Researcher: The target is a CENP-V/GFA domain-containing protein from Pseudomonadota: MTKEIAEIRTGSCLCGAVAFEVRGAMRPVIACHCRQCQKTSGHFVAATACLADQLTLTNETGLRWFQSSPEAQRGFCGECGGNLFYRRLDRDQVSIMTGMLDHPTGLDLAEHIFVADKSDYYEIGDGRLQYASDTPDRSARRKA

The starting nanobody, numbered sequentially along its chain, is: EVQLVESGGGLVQAGGSLRLSCVASGIITDSNAMAWYRQPPGNERDWVATIVNGTTLYADSVKGRFTVSRDNAKNTLYLQMNSLEPEDTATYYCWDFNRKIWGQGTLVTVSS

Co-folded model of the target and the binder:
């Protein structure tokens, strides 16, 4: 219940041209090993998420959106190249690349998804659950 | 501050049609991702359709029956709903992905 007091996490890209606050709960961190995550990060991504209206952009001057599929967009900084956000266009949540959050985050890595797409140059050795593809129970949804 | 206002809801018989409107008090452009959601009585708010950059997406349950469109000159998003079924009964909400704002909703009731 201590999390019911408004908790604010902050973050930014490297150069600060995209900066943000998140008010309230964020889901546990998920590592995504899919090909898009490889191509956008140069490795794999670790992301958390919140409802879209929990996220406030305090600086958006560098923010650009790339349509990475018909169903999704990726937010990045056009000045420094930092990848910050992922959003599906069929829901009201946003994923935030966890490395963009200021420390301490108070978050933990829970699991790995899309491990079937993982590259060959590393192993996952942290003992967390691994899924070959996505799992269906990760959406953050607003109840009316 | 920008507001979204939905209208066009009402009572309609199954098989009928309605057109919903969502008027923004500020400028919208093709790059503004906009969506329709709906909340059936006693249930969670569900995604219906999205439009951005000329691309449209639809939930499987409405594909072929509903059409999302926009008129940027009027700052208005539309949802044309055809072949309505009782399961389409819900409060329909407009969503702006970039501004992160919801409209107040318009009620659609489909009678059998």
């Amino acid at each position: 219940m201590t999390k019911e007091i408004a908790e604010i996490r902050t973050g930014s890209c490297l150069c600060g041209a995209v900066a943000f606050e998140v008010r309230g709960a964020m889901r546990p961190v998920i590592a995504c090993h899919c090909r898009q995550c490889q191509k956008t990060s140069g490795h794999f991504v670790a992301a958390t998420a919140c409802l879209a209206d929990q996220l406030t952009l305090t600086n958006e001057t560098g923010l650009r959106w790339f349509q990475s599929s018909p169903e999704a967009q990726r937010g990045f900084c056009g000045e420094c190249g930092g990848n910050l956000f992922y959003r599906r266009l069929d829901r009201d949540q946003v994923s935030i690349m966890t490395g963009m959050l200021d420390h301490p985050t108070g978050l933990d890595l829970a699991e790995h998804i899309f491990v079937a797409d993982k590259s060959d140059y590393y192993e996952i050795g942290d003992g967390r659950l691994q899924y070959a593809s996505d799992t269906p129970d990760r959406s953050a949804r607003r109840k009316a | 501050e920008v507001q979204l206002v939905e209208s066009g809801g009402g009572l309609v018989q199954a098989g009928g049609s309605l057109r919903l409107s969502c008027v923004a008090s500020g400028i919208i452009t093709d790059s503004n991702a906009m969506a329709w959601y709906r909340q059936p009585p006693g249930n969670e708010r569900d995604w219906v359709a999205t439009i951005v950059n000329g691309t449209t997406l639809y939930a499987d349950s409405v594909k072929g029956r509903f059409t999302v469109s926009r008129d940027n000159a009027k700052n208005t998003l539309y949802l044309q709903m055809n072949s309505l079924e009782p399961e389409d009964t819900a409060t329909y909400y407009c969503w702006d992905f970039n501004r992160k704002i919801w409209g107040q909703g318009t009620l659609v009731t489909v009678s059998s």

Modeller: All structures and outcomes here are computed predictions of the interface, not measurements.

Researcher: What happens with Val52 to Ala and Leu57 to Val in the binder's CDR2?

Modeller: Predicted binding is greatly reduced. Val52 only grazes the target, while Leu57 rests against target Pro70, Glu71 and Leu89. No reliable pose remains, perhaps because the smaller side chains leave this surface uncovered.

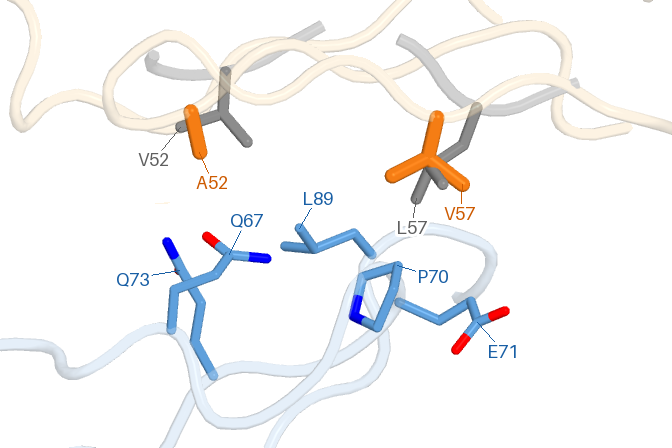
Leu57 to Val and Val52 to Ala near target Pro70, Glu71 and Leu89, with old side chains gray, new ones orange and target residues blue. These views use one predicted model apiece and draw its polar contacts as dashes; some don't hold up in repeat predictions, and the text doesn't count them.

Researcher: And Leu57 to His, with Asn98 to Tyr in CDR3?

Modeller: That is far inferior to the start by the score, with no dependable pose. His is more polar than Leu, and bulky Tyr may not reproduce Asn98's hydrogen bond to target Arg87.

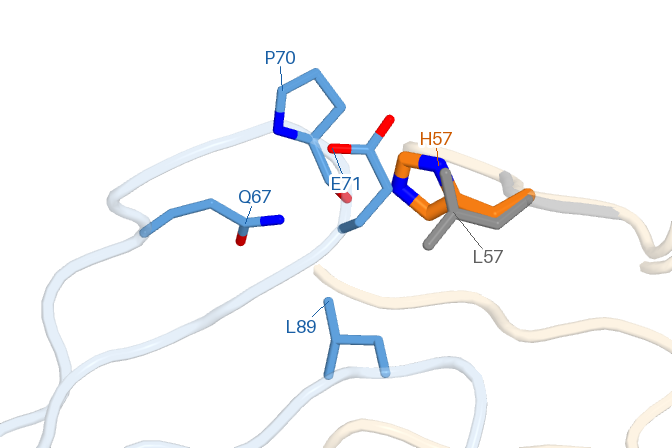
Leu57 to His, overlaid on the earlier pose, near target Pro70, Glu71 and Leu89.

Researcher: What about Trp95 to Ser and Phe97 to Trp, both in CDR3?

Modeller: They are predicted to impair binding severely. Originally, Trp95 lies against target Ala52, and Phe97 against target Arg87 and Leu89. Removing one ring and enlarging the other may spoil that fit, but the placement becomes too uncertain to tell.

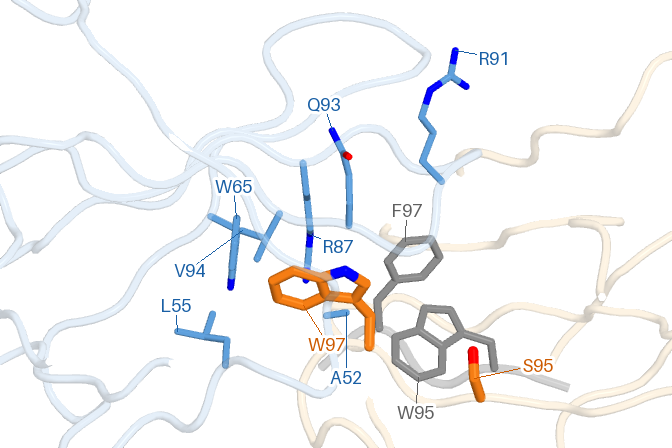
Phe97 to Trp and Trp95 to Ser near target Ala52, Trp65 and Arg87.

Researcher: How do Thr50 to Val and Leu57 to Ser fare in CDR2?

Modeller: They are computed to be strongly unfavorable, and the pose is unresolved. Thr50 touches target Leu89 and hydrogen-bonds to its backbone. Val has a similar shape but no hydroxyl, while Ser gives up Leu57's nonpolar bulk.

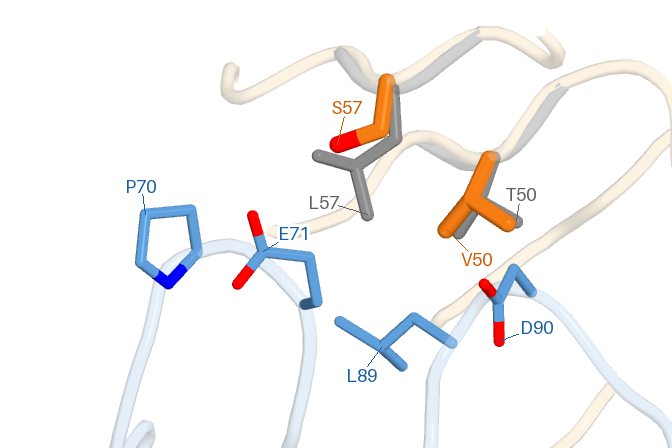
Leu57 to Ser and Thr50 to Val, superimposed on the earlier pose, near target Pro70, Glu71 and Leu89.

Researcher: Suppose we take Thr55 to Tyr in CDR2 and Lys100 to Arg in CDR3?

Modeller: Predicted binding is improved, making this the current lead. Thr55 has no lasting contact, whereas Tyr reaches target Gln67 and Pro70, a plausible match for a flat ring. Arg keeps Lys100's contact with target Ala52, adds the target's Leu55 and Leu57, and hydrogen-bonds to that Leu55's backbone. Either replacement could supply the gain.

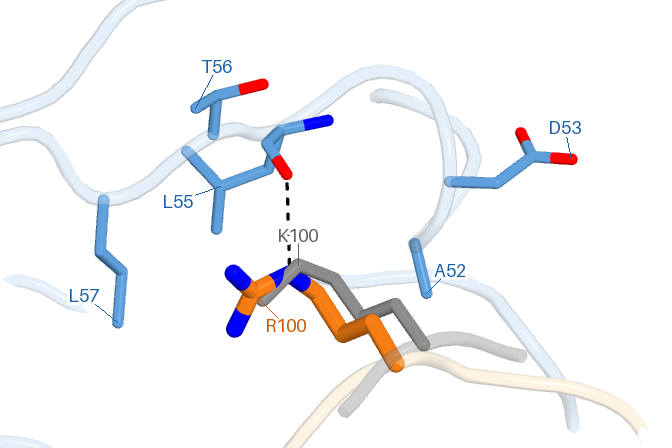
Lys100 to Arg beside target Ala52, Leu55 and Leu57.

Researcher: From there, what do Tyr55 to Trp and Arg100 to Tyr do?

Modeller: The design is far inferior to the current lead by the score, and has no trustworthy pose. Trp may be too broad beside target Gln67 and Pro70, or Tyr too rigid to reach the target backbone as Arg does.

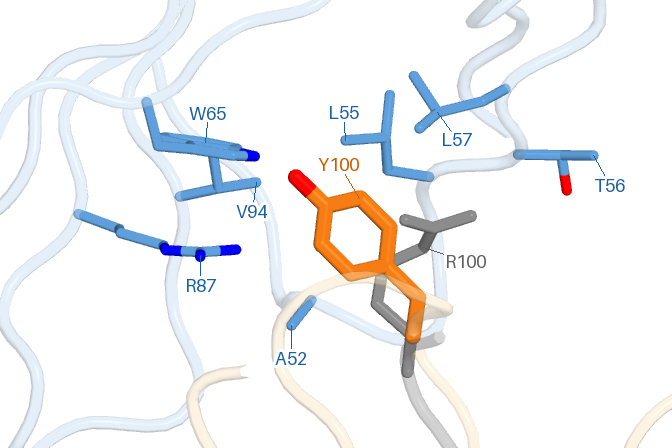
Arg100 to Tyr near target Ala52, Leu55 and Trp65.

Researcher: And Leu57 to Val with Arg100 to Glu?

Modeller: Predicted binding is sharply reduced, with no settled pose. Val shortens the binder's reach toward target Pro70, Glu71 and Leu89. Glu reverses the charge, and its side chain cannot donate a hydrogen bond to the target's Leu55 backbone.

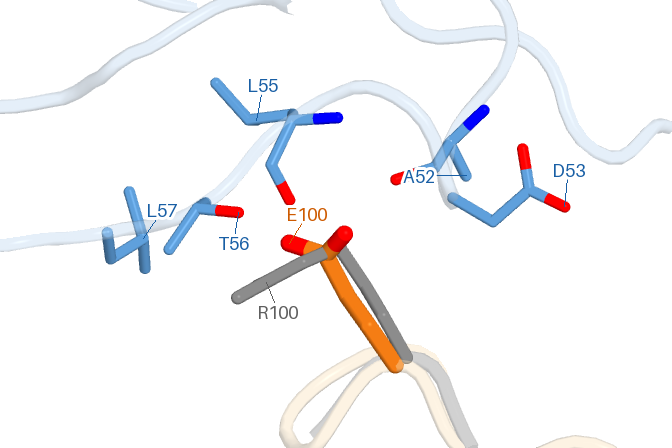
Arg100 to Glu, placed on the earlier pose, near target Ala52, Asp53 and Leu55.

Researcher: What follows from Tyr55 to Ser and Arg100 to Met?

Modeller: The pair is computed to be highly unfavorable, leaving the placement uncertain. Ser lacks the ring that covers target Gln67 and Pro70. Met is long and flexible like Arg but has no side-chain donor, so length alone may not suffice.

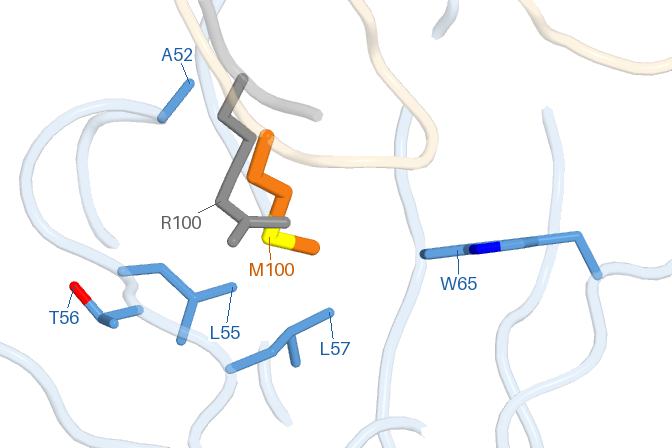
Arg100 to Met near target Ala52, Leu55 and Leu57.

Researcher: How about Tyr55 to Leu and Leu57 to Gly?

Modeller: That is predicted to impair binding greatly, again without a credible pose. Both original residues lean on target Pro70. Shrinking one and removing the other's side chain probably strips much of CDR2's contact surface.

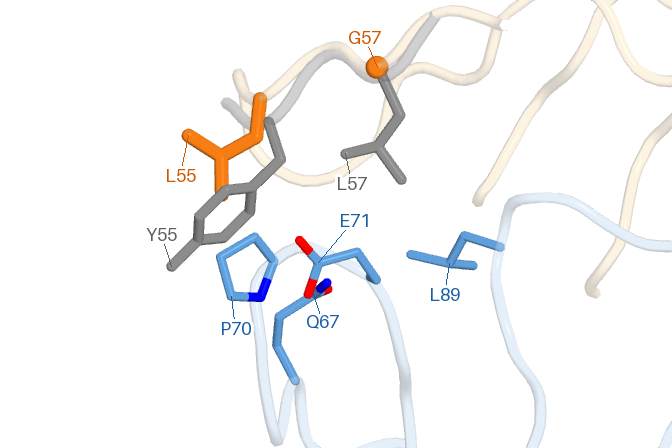
Leu57 to Gly and Tyr55 to Leu, overlaid on the earlier pose, near target Gln67, Pro70 and Leu89.

Researcher: What of Tyr55 to Ser, Leu57 to Phe and Arg100 to Lys together?

Modeller: Predicted binding is much reduced, and no clear pose emerges. Ser and Lys probably surrender the contacts gained with Tyr55 and Arg100. Phe stays nonpolar but may fit target Leu89 differently, though its own effect cannot be separated.

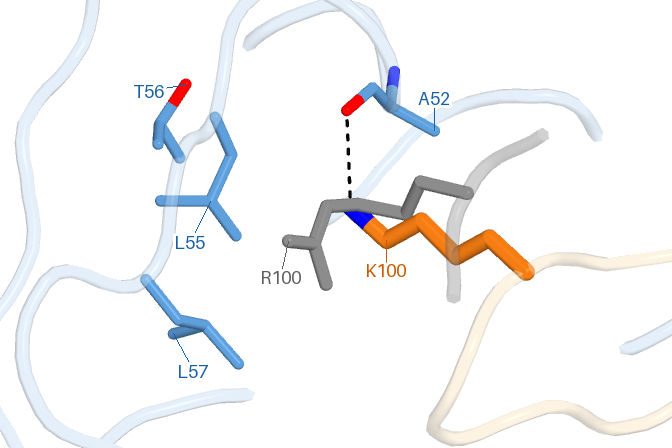
Arg100 to Lys near target Ala52, Leu55 and Leu57.

Researcher: And Ala33 to Pro in CDR1, with Gly54 to Asp and Thr56 to Leu in CDR2?

Modeller: This design is far superior by the score and becomes the current lead, retaining Tyr55 and Arg100. Ala33 only brushes target Gln73, Arg87 and Leu89, whereas Pro settles against Leu89, adding nonpolar contact and perhaps stiffening the loop. Binder positions 54 and 56 make no consistent contact before or after. They could act through loop shape, so Pro cannot take sole credit.

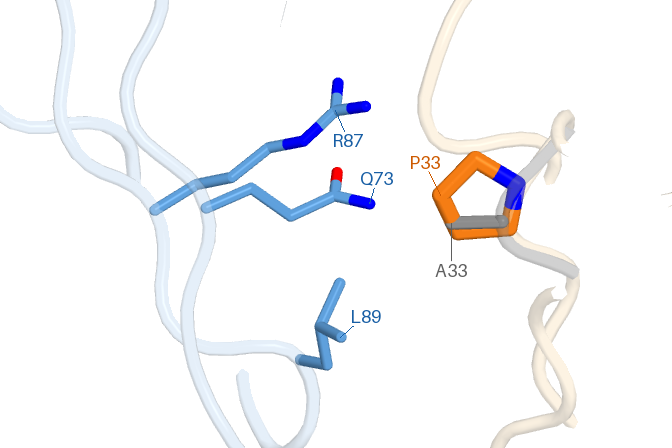
Ala33 to Pro beside target Gln73, Arg87 and Leu89.

Researcher: What happens with Pro33 to Ala, Tyr55 to Ile and Arg100 to Lys?

Modeller: They are computed to be very unfavorable against the current lead, with no dependable pose. The replacements remove Pro's ring from target Leu89, the aromatic face from target Pro70, and the Arg that bonds to the target's Leu55 backbone. Any of these could matter.

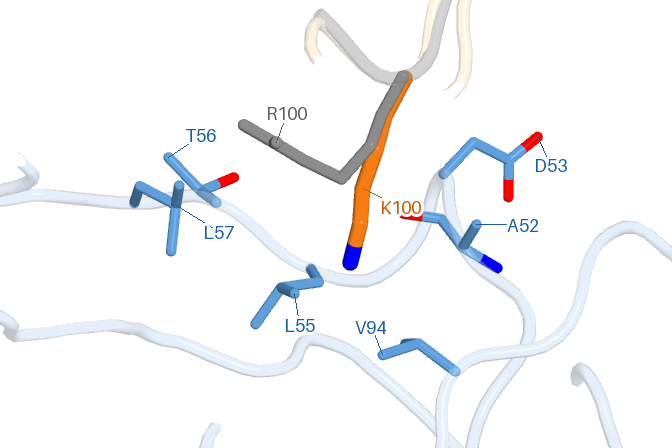
Arg100 to Lys, superimposed on the earlier pose, near target Ala52, Leu55 and Leu57.

Researcher: And Asn53 to Asp in CDR2, with Tyr55 to Ile and Arg100 to Gln?

Modeller: Predicted binding is reduced, so the current lead stands. Binder position 53 has no persistent contact either way, and Ile still meets target Gln67 and Pro70. Gln hydrogen-bonds to the backbone of target Ala52 and Leu55 and rests on the latter, but loses Arg's packing against target Ala52 and Leu57. The binder's own Leu57 also leaves target Leu89. Lost packing may explain the decline.

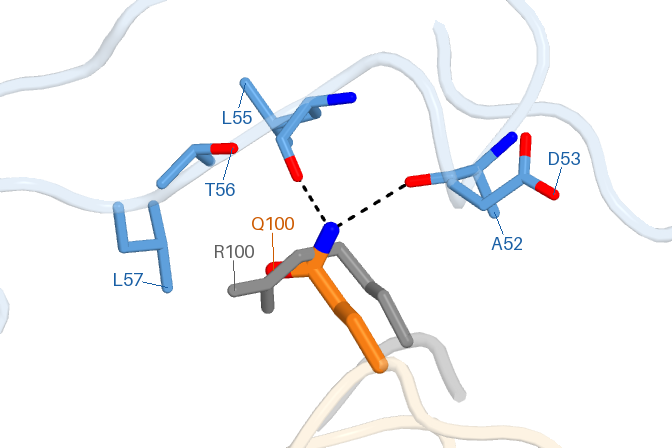
Arg100 to Gln beside target Ala52, Leu55 and Leu57.

Researcher: What do Phe97 to Ser and Arg100 to Pro give?

Modeller: They are predicted to impair binding heavily. Ser keeps position 97's backbone hydrogen bond to target Arg87 but loses the ring's packing on Arg87 and Leu89. Pro, which cannot donate a hydrogen bond, touches only target Ala52. Both sites lose contact area, a likely cause.

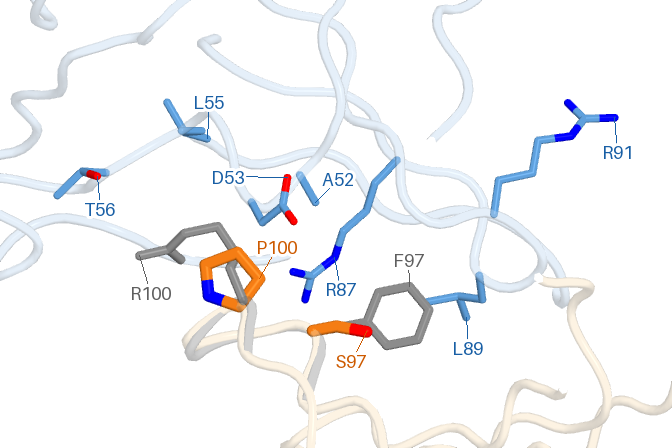
Arg100 to Pro and Phe97 to Ser near target Ala52, Arg87 and Leu89.

Researcher: How about Asp54 to Ser and Arg100 to Asn?

Modeller: Predicted binding is improved, and this becomes the current lead. Binder position 54 still has no stable contact. Asn gives up the target's Leu55 and Leu57, but stays against target Ala52 and hydrogen-bonds to its backbone. Elsewhere, binder Trp95 gains contact with target Asp92, while Phe97 loses its backbone bond to target Arg87. These trades do not clearly explain the gain, but position 100 evidently need not be long or charged.

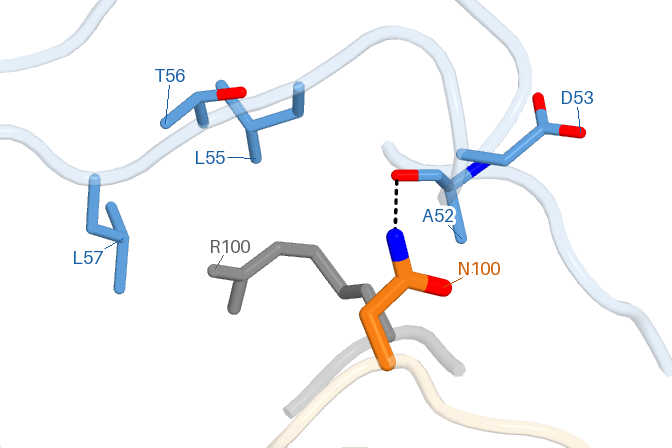
Arg100 to Asn beside target Ala52, Asp53 and Leu55.

Researcher: Which design is best overall?

Modeller: That one, far superior to the start by the score and with a confidently predicted interface. It carries Pro33, Ser54, Tyr55, Leu56 and Asn100: EVQLVESGGGLVQAGGSLRLSCVASGIITDSNPMAWYRQPPGNERDWVATIVNSYLLYADSVKGRFTVSRDNAKNTLYLQMNSLEPEDTATYYCWDFNRNIWGQGTLVTVSS

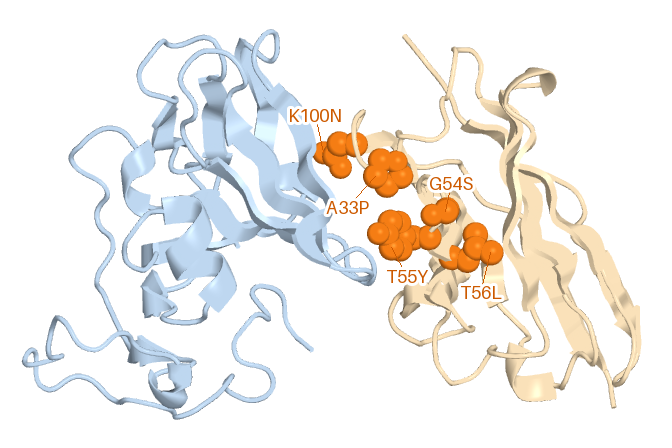
The final complex, with the target pale blue, the binder pale orange and side chains that differ from the start as orange spheres.

Researcher: So what does this target want from a binder?

Modeller: The predictions favor close packing around target Leu89, supplied by binder Pro33, Thr50, Leu57 and Phe97. Binder Thr50 and framework Trp47 also hydrogen-bond to its backbone. The framework further contributes Tyr37 against target Arg91 and Asp92, and Trp102 against Asp92.

In CDR2, they favor Tyr55 over target Gln67 and Pro70. In CDR3, they favor aromatic Trp95 against target Ala52 and Asp92, Asn98's amide bonding to target Arg87, and a position 100 residue that both packs and hydrogen-bonds near target Ala52, as Asn and Arg do.

They argue against replacing binder Leu57, removing the rings at 55, 95 or 97, or putting acidic, aromatic or purely nonpolar residues at 100. Since every design combines replacements, these preferences are inferences rather than isolated effects.